Interviewer: The target is a cupin domain-containing protein from Granulicella, with this sequence: MTADEVKKLLSLQPHPREGGWYVRTWKAPEWVAVDERYDGPRRTSTAIYYLLEPATFSEMHTLQSDEIFHHYLGDAVEMLQLFANGSTQVTVIGKDIAAGQKLQHVVQRGVWQGSRLLKPAGWALLGCTVSPGFEFVDYQDASAEELIAKWPGEAERVRALTNR

The starting minibinder is: NSFEEKKKEYKEALKEAKRYIKKHKGFSTPKAAKYFEKFLYKNYKDPYFDDDDLEDILDAFIYLYKKQ

Backbone model:
């Protein structure tokens, strides 16, 4: 099964901001009372399919809500996280649990995150759930320069995972 | 930065929805939603927003309208 077949079968479309291919699969009917961190109401949860290929990456960004990644199909994904305390983390999301890859991984709100295929070949299909539900105003990107200024030890990964 | 400008426009659309709710409490929910939907598609129709983004703005308006 090829990435193009997956895109067609799941009706994936290019992500307007982050990169890769996605489709929203769940928008909860219920709303949650949110605090002033949000500028309006939010659904209790939203979910997407998210596909990465060698030519694409999930650009470095942060969200106002927690996000859970689920590995569904294909190859392993490498995620970079940058934390407010100055620390960093690299996580491999994939099916090889014996090697320590994660089938499920949480990114807490406010943590900078970016992802690409672990190897420059194949494809990966992830599920991403966000709670409170995702709205585009919750998404914040940054330039490589902005992120490297705060996390200089990750300069090479940051450059590989930014569009500006 | 066009993305930051679009986020600002969305926030202003929600503020306008709140003002509209306060001003037009006599409308049925379907009528108010239809009016706001026309406003959104007239003012925020461009390639930077997808259909999910616009639907989310409308749904937030309907929720706020019912909650008042």
């Amino acid at each position: 099964m090829t990435a193009d077949e997956v895109k067609k079968l799941l009706s994936l479309q290019p992500h307007p901001r982050e990169g890769g291919w996605y489709v929203r699969t769940w928008k909860a009917p219920e709303w949650v009372a949110v605090d002033e961190r949000y500028d309006g109401p939010r659904r209790t949860s939203t979910a997407i399919y998210y596909l990465l290929e060698p030519a694409t990456f999930s650009e470095m960004h942060t969200l106002q809500s927690d996000e859970i990644f689920h590995h569904y199909l294909g190859d392993a994904v490498e995620m970079l996280q940058l934390f407010a305390n100055g620390s960093t983390q690299v996580t491999v999301i994939g099916k090889d649990i014996a090697a320590g890859q994660k089938l499920q991984h949480v990114v807490q709100r406010g943590v900078w995150q970016g992802s690409r295929l672990l190897k420059p070949a194949g494809w990966a299909l992830l599920g991403c759930t966000v709670s409170p539900g995702f709205e585009f105003v919750d998404y914040q990107d940054a330039s490589a320069e902005e992120l490297i200024a705060k996390w200089p030890g990750e300069a090479e990964r940051v450059r590989a995972l930014t569009n500006r | 930065n066009s993305f930051e400008e679009k986020k600002k426009e969305y926030k202003e659309a929600l503020k306008e929805a709140k003002r509209y709710i306060k001003k037009h409490k006599g409308f049925s929910t379907p009528k108010a939603a239809k009016y706001f939907e026309k406003f959104l598609y007239k003012n925020y129709k461009d390639p930077y927003f997808d259909d999910d983004d616009l639907e989310d703005i409308l749904d937030a308006f309907i929720y706020l309208y019912k909650k008042q």

Designer: All the structures and outcomes here are computational predictions about the binding interface, not measurements.

Interviewer: In the binder's first helix, K11 only grazes the target's D39. What does K11E do?

Designer: It is expected to be a much weaker binder, so the starting design remains our baseline. The variant cannot be placed reliably on the target. One plausible cause is repulsion, since a negative charge replaces a positive one near the target's aspartate.

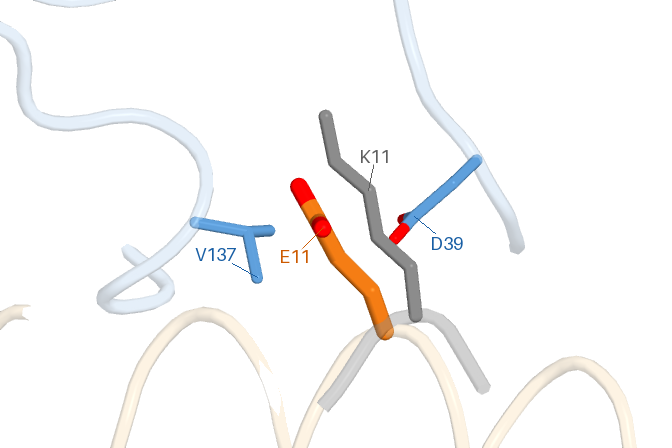
K11E near target D39 and V137, with the old side chain gray, the new one orange and target residues blue. In every panel, a dashed line is a polar contact in that particular model; the text follows the consensus of the predictions, so the two can differ.

Interviewer: The binder's Y48 sits in a loop and rests against the target's R17. What about Y48R?

Designer: Predicted binding is about the same, and the substitution is not kept. The arginine finds no steady partner. Nearby, binder F49 loses its contact with target F136, and binder D50 its hydrogen bond to target Y22, while binder K6 picks up F136. These loop contacts appear to be replaceable.

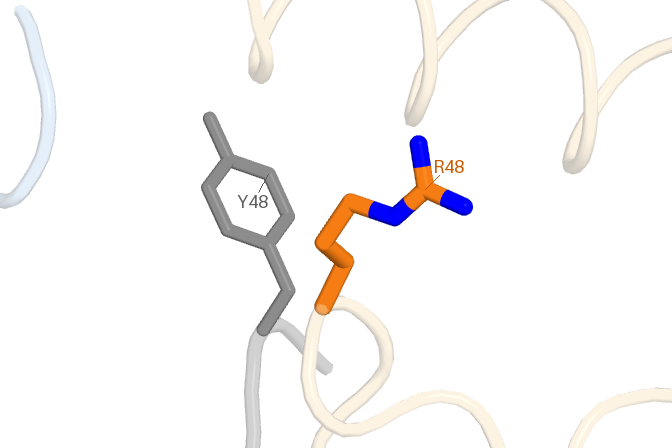
Y48R, with the old binder overlaid on the new pose and no target residue near enough to draw.

Interviewer: In the binder's third helix, Y63 lies against the target's W31 and P41. How does Y63V fare?

Designer: A weaker binder is expected, so tyrosine stays. No dependable bound arrangement emerges. Aromatic rings pack well against tryptophan and proline, and a short, branched valine probably cannot cover that surface.

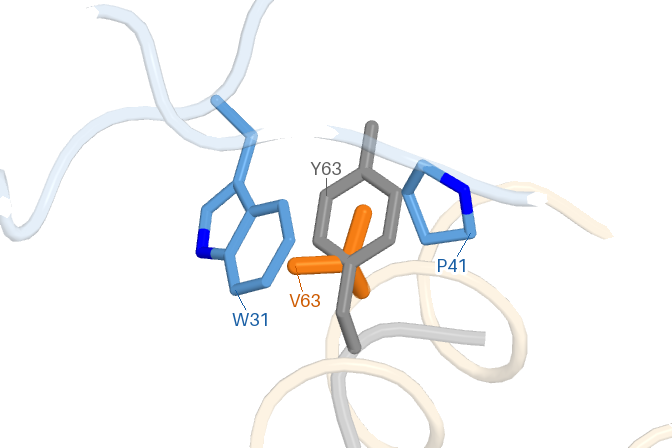
Y63V beside target W31 and P41.

Interviewer: Binder F3, in the first helix, touches the target's R17, F136 and Y139. What happens with F3H?

Designer: It is expected to bind about as well as the baseline, which keeps F3. Histidine still meets target R17 and Y139, trades F136 for D141, and hydrogen-bonds to the Y139 backbone. A flat, polar ring may recover through that bond what it gives up in hydrophobic contact.

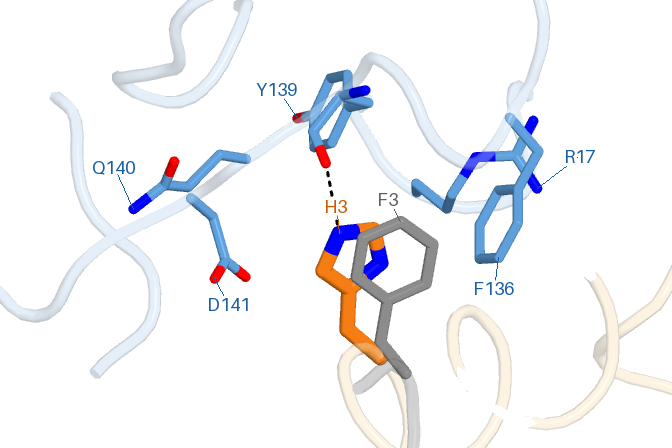
F3H among target R17, F136, Y139, Q140 and D141.

Interviewer: And F3A, in that same nook of target R17, F136 and Y139?

Designer: That one is expected to be a weaker binder and is set aside. Its position on the target is uncertain. Given that histidine is tolerated, the site seems to need more bulk than a methyl group, perhaps a ring.

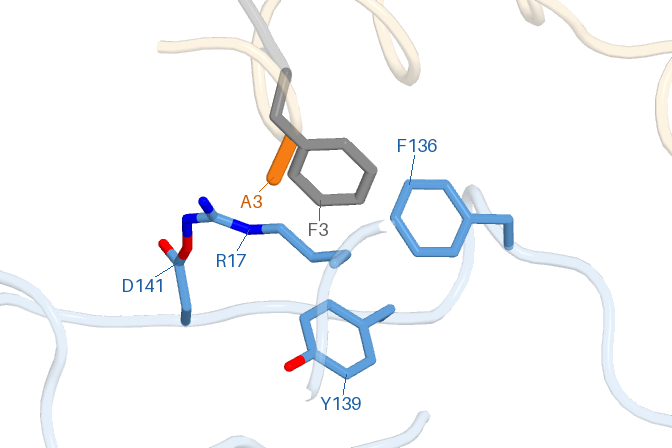
F3A with target R17, F136, Y139 and D141.

Interviewer: Binder D52, in the third helix, leans on the target's R24 and forms a salt bridge with it. What does D52E change?

Designer: This variant is expected to be a stronger binder and becomes the baseline. Glutamate keeps both interactions with target R24 and takes over the hydrogen bond to target Y22 from binder D50. Its extra methylene probably lets it reach both partners. The gain comes despite lost salt bridges from binder D53 and E55 to target R17 and K27, respectively.

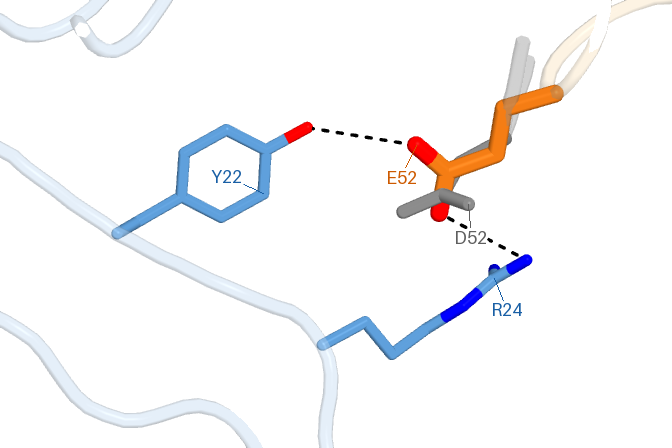
D52E beside target Y22 and R24.

Interviewer: Farther along that helix, binder A60 touches the target's P41. What about A60S?

Designer: No real change in binding is predicted, so alanine stays. Serine makes the same contact with the proline, and its hydroxyl apparently finds nothing on the target to bond with.

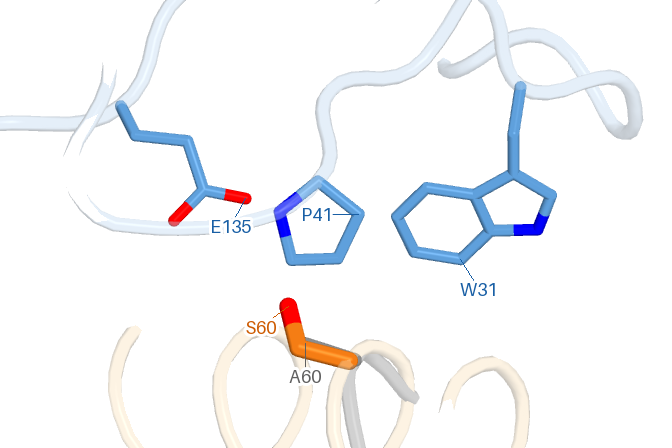
A60S near target W31, P41 and E135.

Interviewer: Binder K7, in the first helix, lies across target F136 and V137 and hydrogen-bonds to the backbone of target Y139. How does K7Q compare?

Designer: The prediction puts it level with the baseline, and it is not carried forward. Glutamine touches target V137 and bonds to the backbone at both F136 and Y139. Like lysine, it offers a flexible stem ending in a hydrogen-bond donor, which suggests that the positive charge is dispensable.

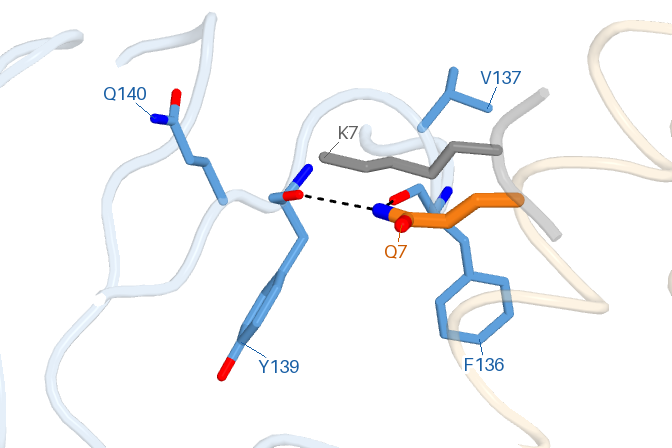
K7Q with target F136, V137, Y139 and Q140.

Interviewer: Back at binder A60, with its contact to target P41, what does A60K do?

Designer: A stronger binder is expected, making D52E+A60K the baseline. Lysine rests against target W31 and P41, hydrogen-bonds to the P41 backbone and forms a salt bridge with target E135. Its hydrocarbon stem and charged tip both find partners, which seems to outweigh having the target's positive R42 close by.

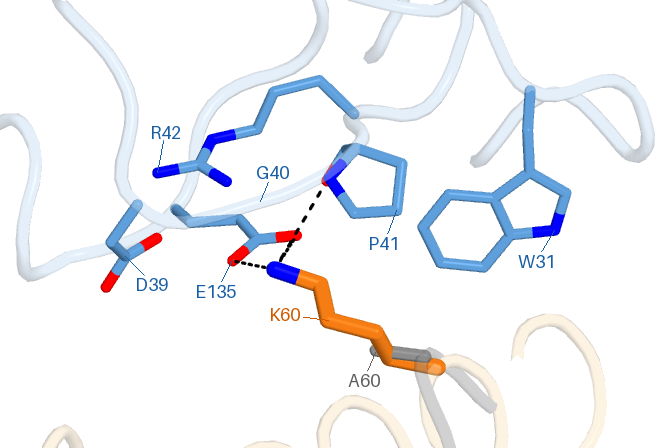
A60K among target W31, D39, G40, P41, R42 and E135.

Interviewer: In this baseline, binder K6 in the first helix contacts target F136. What follows from K6P?

Designer: It is expected to be a far weaker binder and is dropped. The prediction does not settle on a bound structure. Proline lacks the backbone hydrogen that a helix uses for bonding, so it may distort the segment carrying binder F3 and K7.

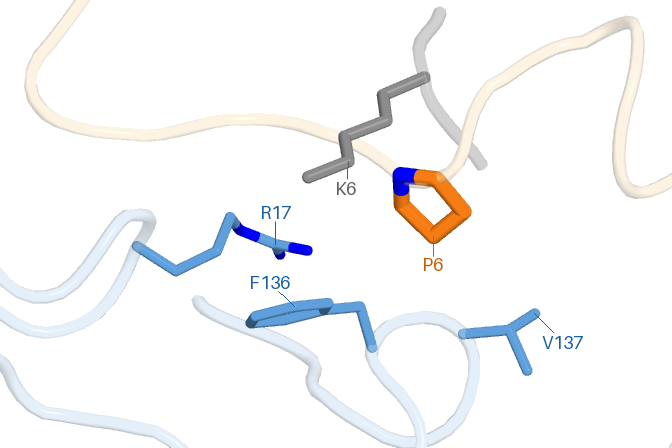
K6P near target R17, F136 and V137.

Interviewer: What about Y63S, where the binder's tyrosine covers target W31 and P41?

Designer: Expected binding is much weaker, and Y63 is retained. As with valine, there is no trustworthy placement from which to read contacts. Serine has a hydroxyl, but that appears to be of little use without the ring's reach and surface.

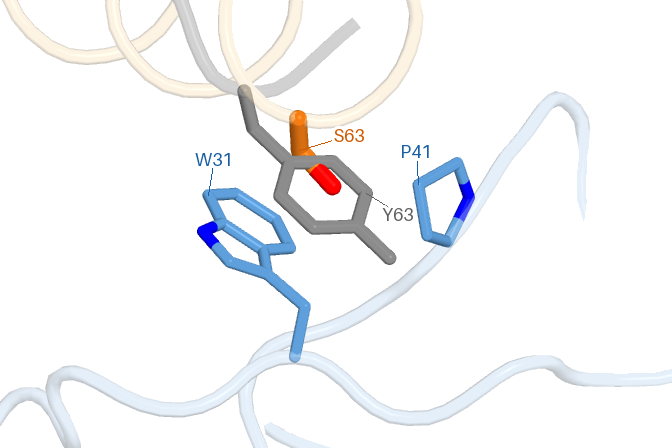
Y63S beside target W31 and P41.

Interviewer: Binder K7 still touches target F136 and V137 and bonds to the Y139 backbone. How does K7Y do?

Designer: The variant is expected to be a much weaker binder, so lysine stays. Tyrosine maintains contact with target F136 and V137, but the backbone hydrogen bond disappears. Since glutamine keeps that bond and is tolerated, the likely problem is a rigid ring that cannot put its donor in the same place.

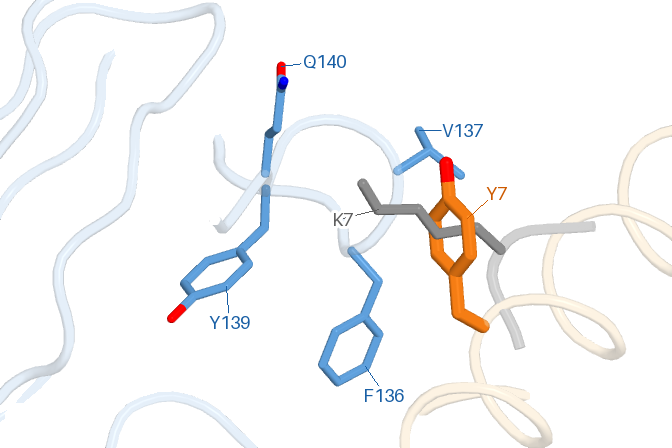
K7Y with target F136, V137, Y139 and Q140.

Interviewer: And K6A, at the neighboring binder lysine that rests on target F136?

Designer: Binding is predicted to be essentially unchanged, and the baseline keeps K6. Alanine still reaches target F136. The lysine's length and charge seem unnecessary, which supports the idea that proline's penalty comes from its effect on the backbone.

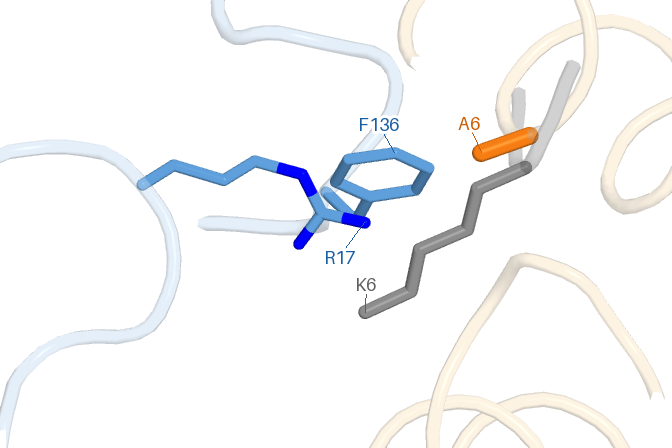
K6A near target R17 and F136.

Interviewer: Binder D59, in the third helix, forms salt bridges with the target's K27 and R43. What does D59M do?

Designer: A far weaker binder is expected, so the substitution is left behind. Methionine settles against target W31 but cannot make either bridge. The binder's other acids change partners: E52 gains target K27, and D56 gains target R43 while losing R24. The hydrophobic contact apparently cannot replace a negative charge between two positive side chains.

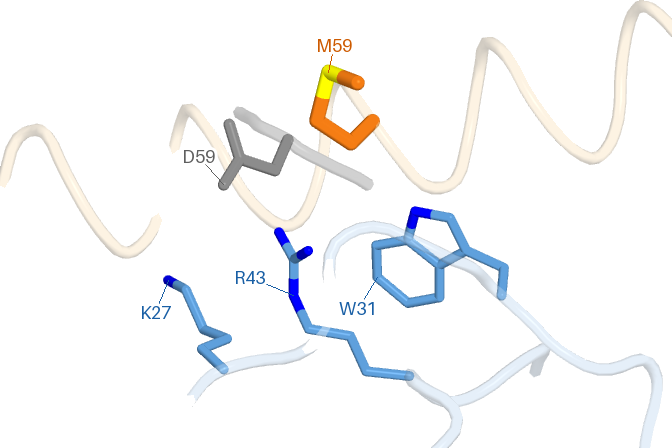
D59M among target K27, W31 and R43.

Interviewer: In the first helix, binder Y10 hydrogen-bonds to target E135 and lies against F136 and V137. What happens with Y10L?

Designer: It is expected to be a stronger binder, and the baseline becomes Y10L+D52E+A60K. Leucine gives up the hydrogen bond but keeps both hydrophobic contacts. Binder K11 now touches target V137, and binder E55 and D56 gain salt bridges to target K27 and R43, respectively. A smaller side chain may let the helices seat better, and the hydroxyl may be expendable because binder K60 already pairs with target E135.

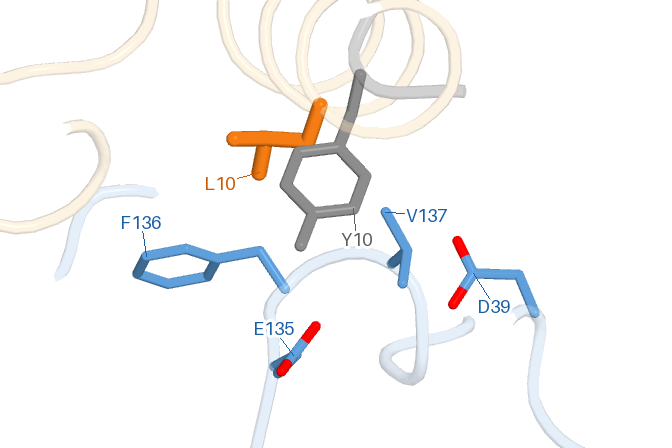
Y10L with target D39, E135, F136 and V137.

Interviewer: Binder Y63 remains against target W31 and P41. How does Y63F compare?

Designer: This variant is expected to be a much weaker binder and is not adopted. Phenylalanine touches target W31 and P41 and adds V32 and A33. Elsewhere, however, binder D56 loses its salt bridge to target R24, and binder D59 its bridge to target K27. Removing the hydroxyl may shift the helix at the expense of those pairs, though the baseline shows no hydrogen bond from it to the target, so the contacts explain this only partly.

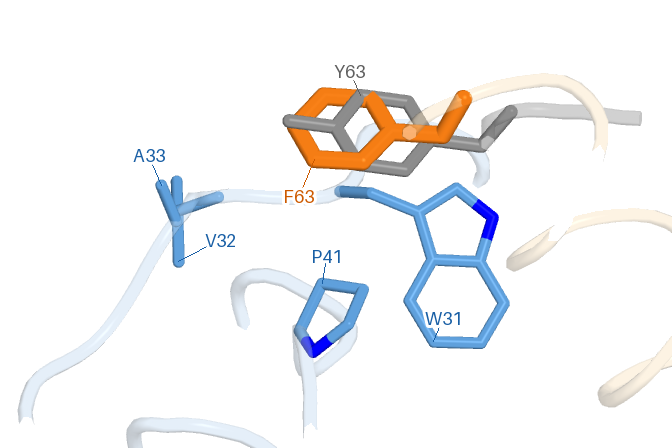
Y63F beside target W31, V32, A33 and P41.

Interviewer: Binder K60 contacts target W31 and P41, bonds to the P41 backbone and pairs with E135. What about K60P?

Designer: Much weaker binding is predicted, so K60 stays. No convincing complex emerges. Proline can supply neither the hydrogen bond nor the salt bridge, and it probably also bends the helix between binder D59 and Y63.

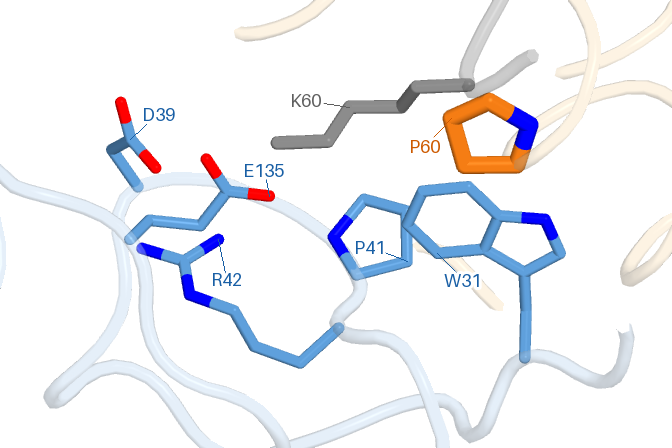
K60P among target W31, D39, P41, R42 and E135.

Interviewer: N1, at the binder's amino terminus, has no lasting contact with the target. What does N1D do?

Designer: It is expected to be a weaker binder, and the baseline holds. Aspartate gains a salt bridge to target R17. Meanwhile binder K7 loses contact with target F136, binder D59 its bridge to target K27, and binder K60 its bond to the target's P41 backbone. A new pair at the flexible edge may draw the binder away from more valuable interactions.

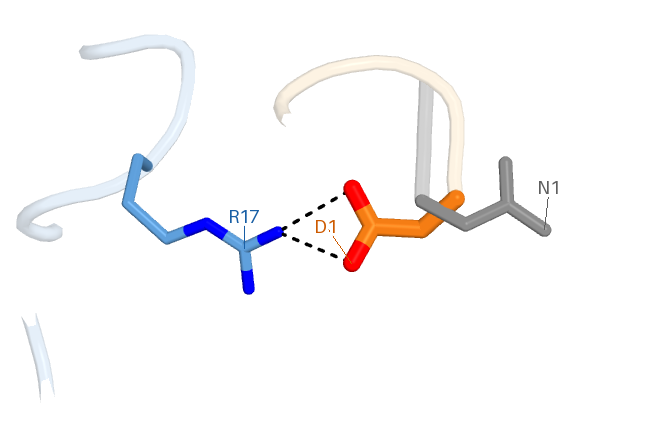
N1D beside target R17.

Interviewer: And D59Y, at the binder aspartate that bridges target K27 and R43?

Designer: The expectation is a far weaker binder, so aspartate is kept. Tyrosine lies against target W31 and P41, with both bridges gone. Binder E52 gains a bridge to target K27, but binder E55 and D56 lose theirs to target K27 and R24, respectively. As with methionine, added packing seems a poor exchange for the charge.

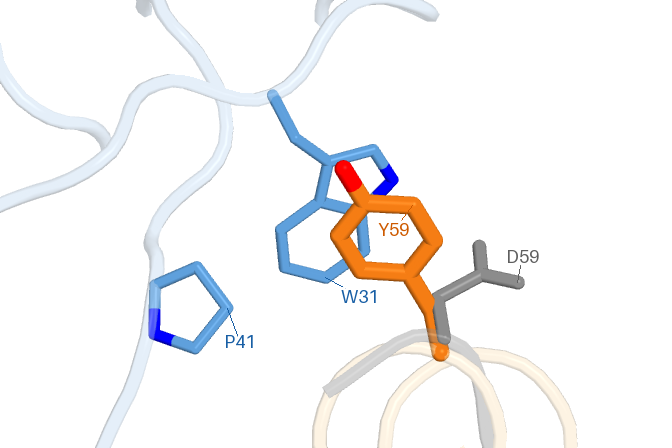
D59Y near target W31 and P41, with the old binder overlaid on the new pose.

Interviewer: Which design comes out best overall?

Designer: Y10L+D52E+A60K, which is expected to be a much stronger binder than the starting design and has a confidently predicted interface. Its sequence is: NSFEEKKKELKEALKEAKRYIKKHKGFSTPKAAKYFEKFLYKNYKDPYFDDEDLEDILDKFIYLYKKQ

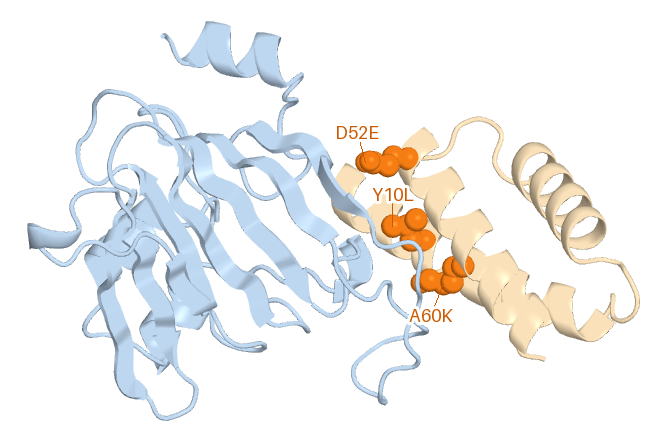
The whole final complex, with the target pale blue, the binder pale orange and the side chains changed by Y10L+D52E+A60K as orange spheres.

Interviewer: What does this target want from a binder?

Designer: The predictions favor two helices with different jobs. The binder's first helix covers the target's F136, V137 and Y139. It does best with a ring at position 3, either phenylalanine or histidine, and with leucine over tyrosine at 10. Position 7 favors a flexible donor, lysine or glutamine, that reaches the target's backbone.

The binder's third helix meets the target's positive R24, K27 and R43 with acids at 52, 55, 56 and 59, preferably the longer glutamate at 52. Lysine at binder position 60 spans target W31, P41 and E135. At 63, tyrosine is favored over valine, serine and even phenylalanine.

The predictions argue against proline within either helix, alanine at binder position 3, tyrosine at 7, an acid at 1 or 11, and hydrophobic replacements for D59. They also discourage gaining a local contact at the cost of the salt bridges around binder D56 and D59.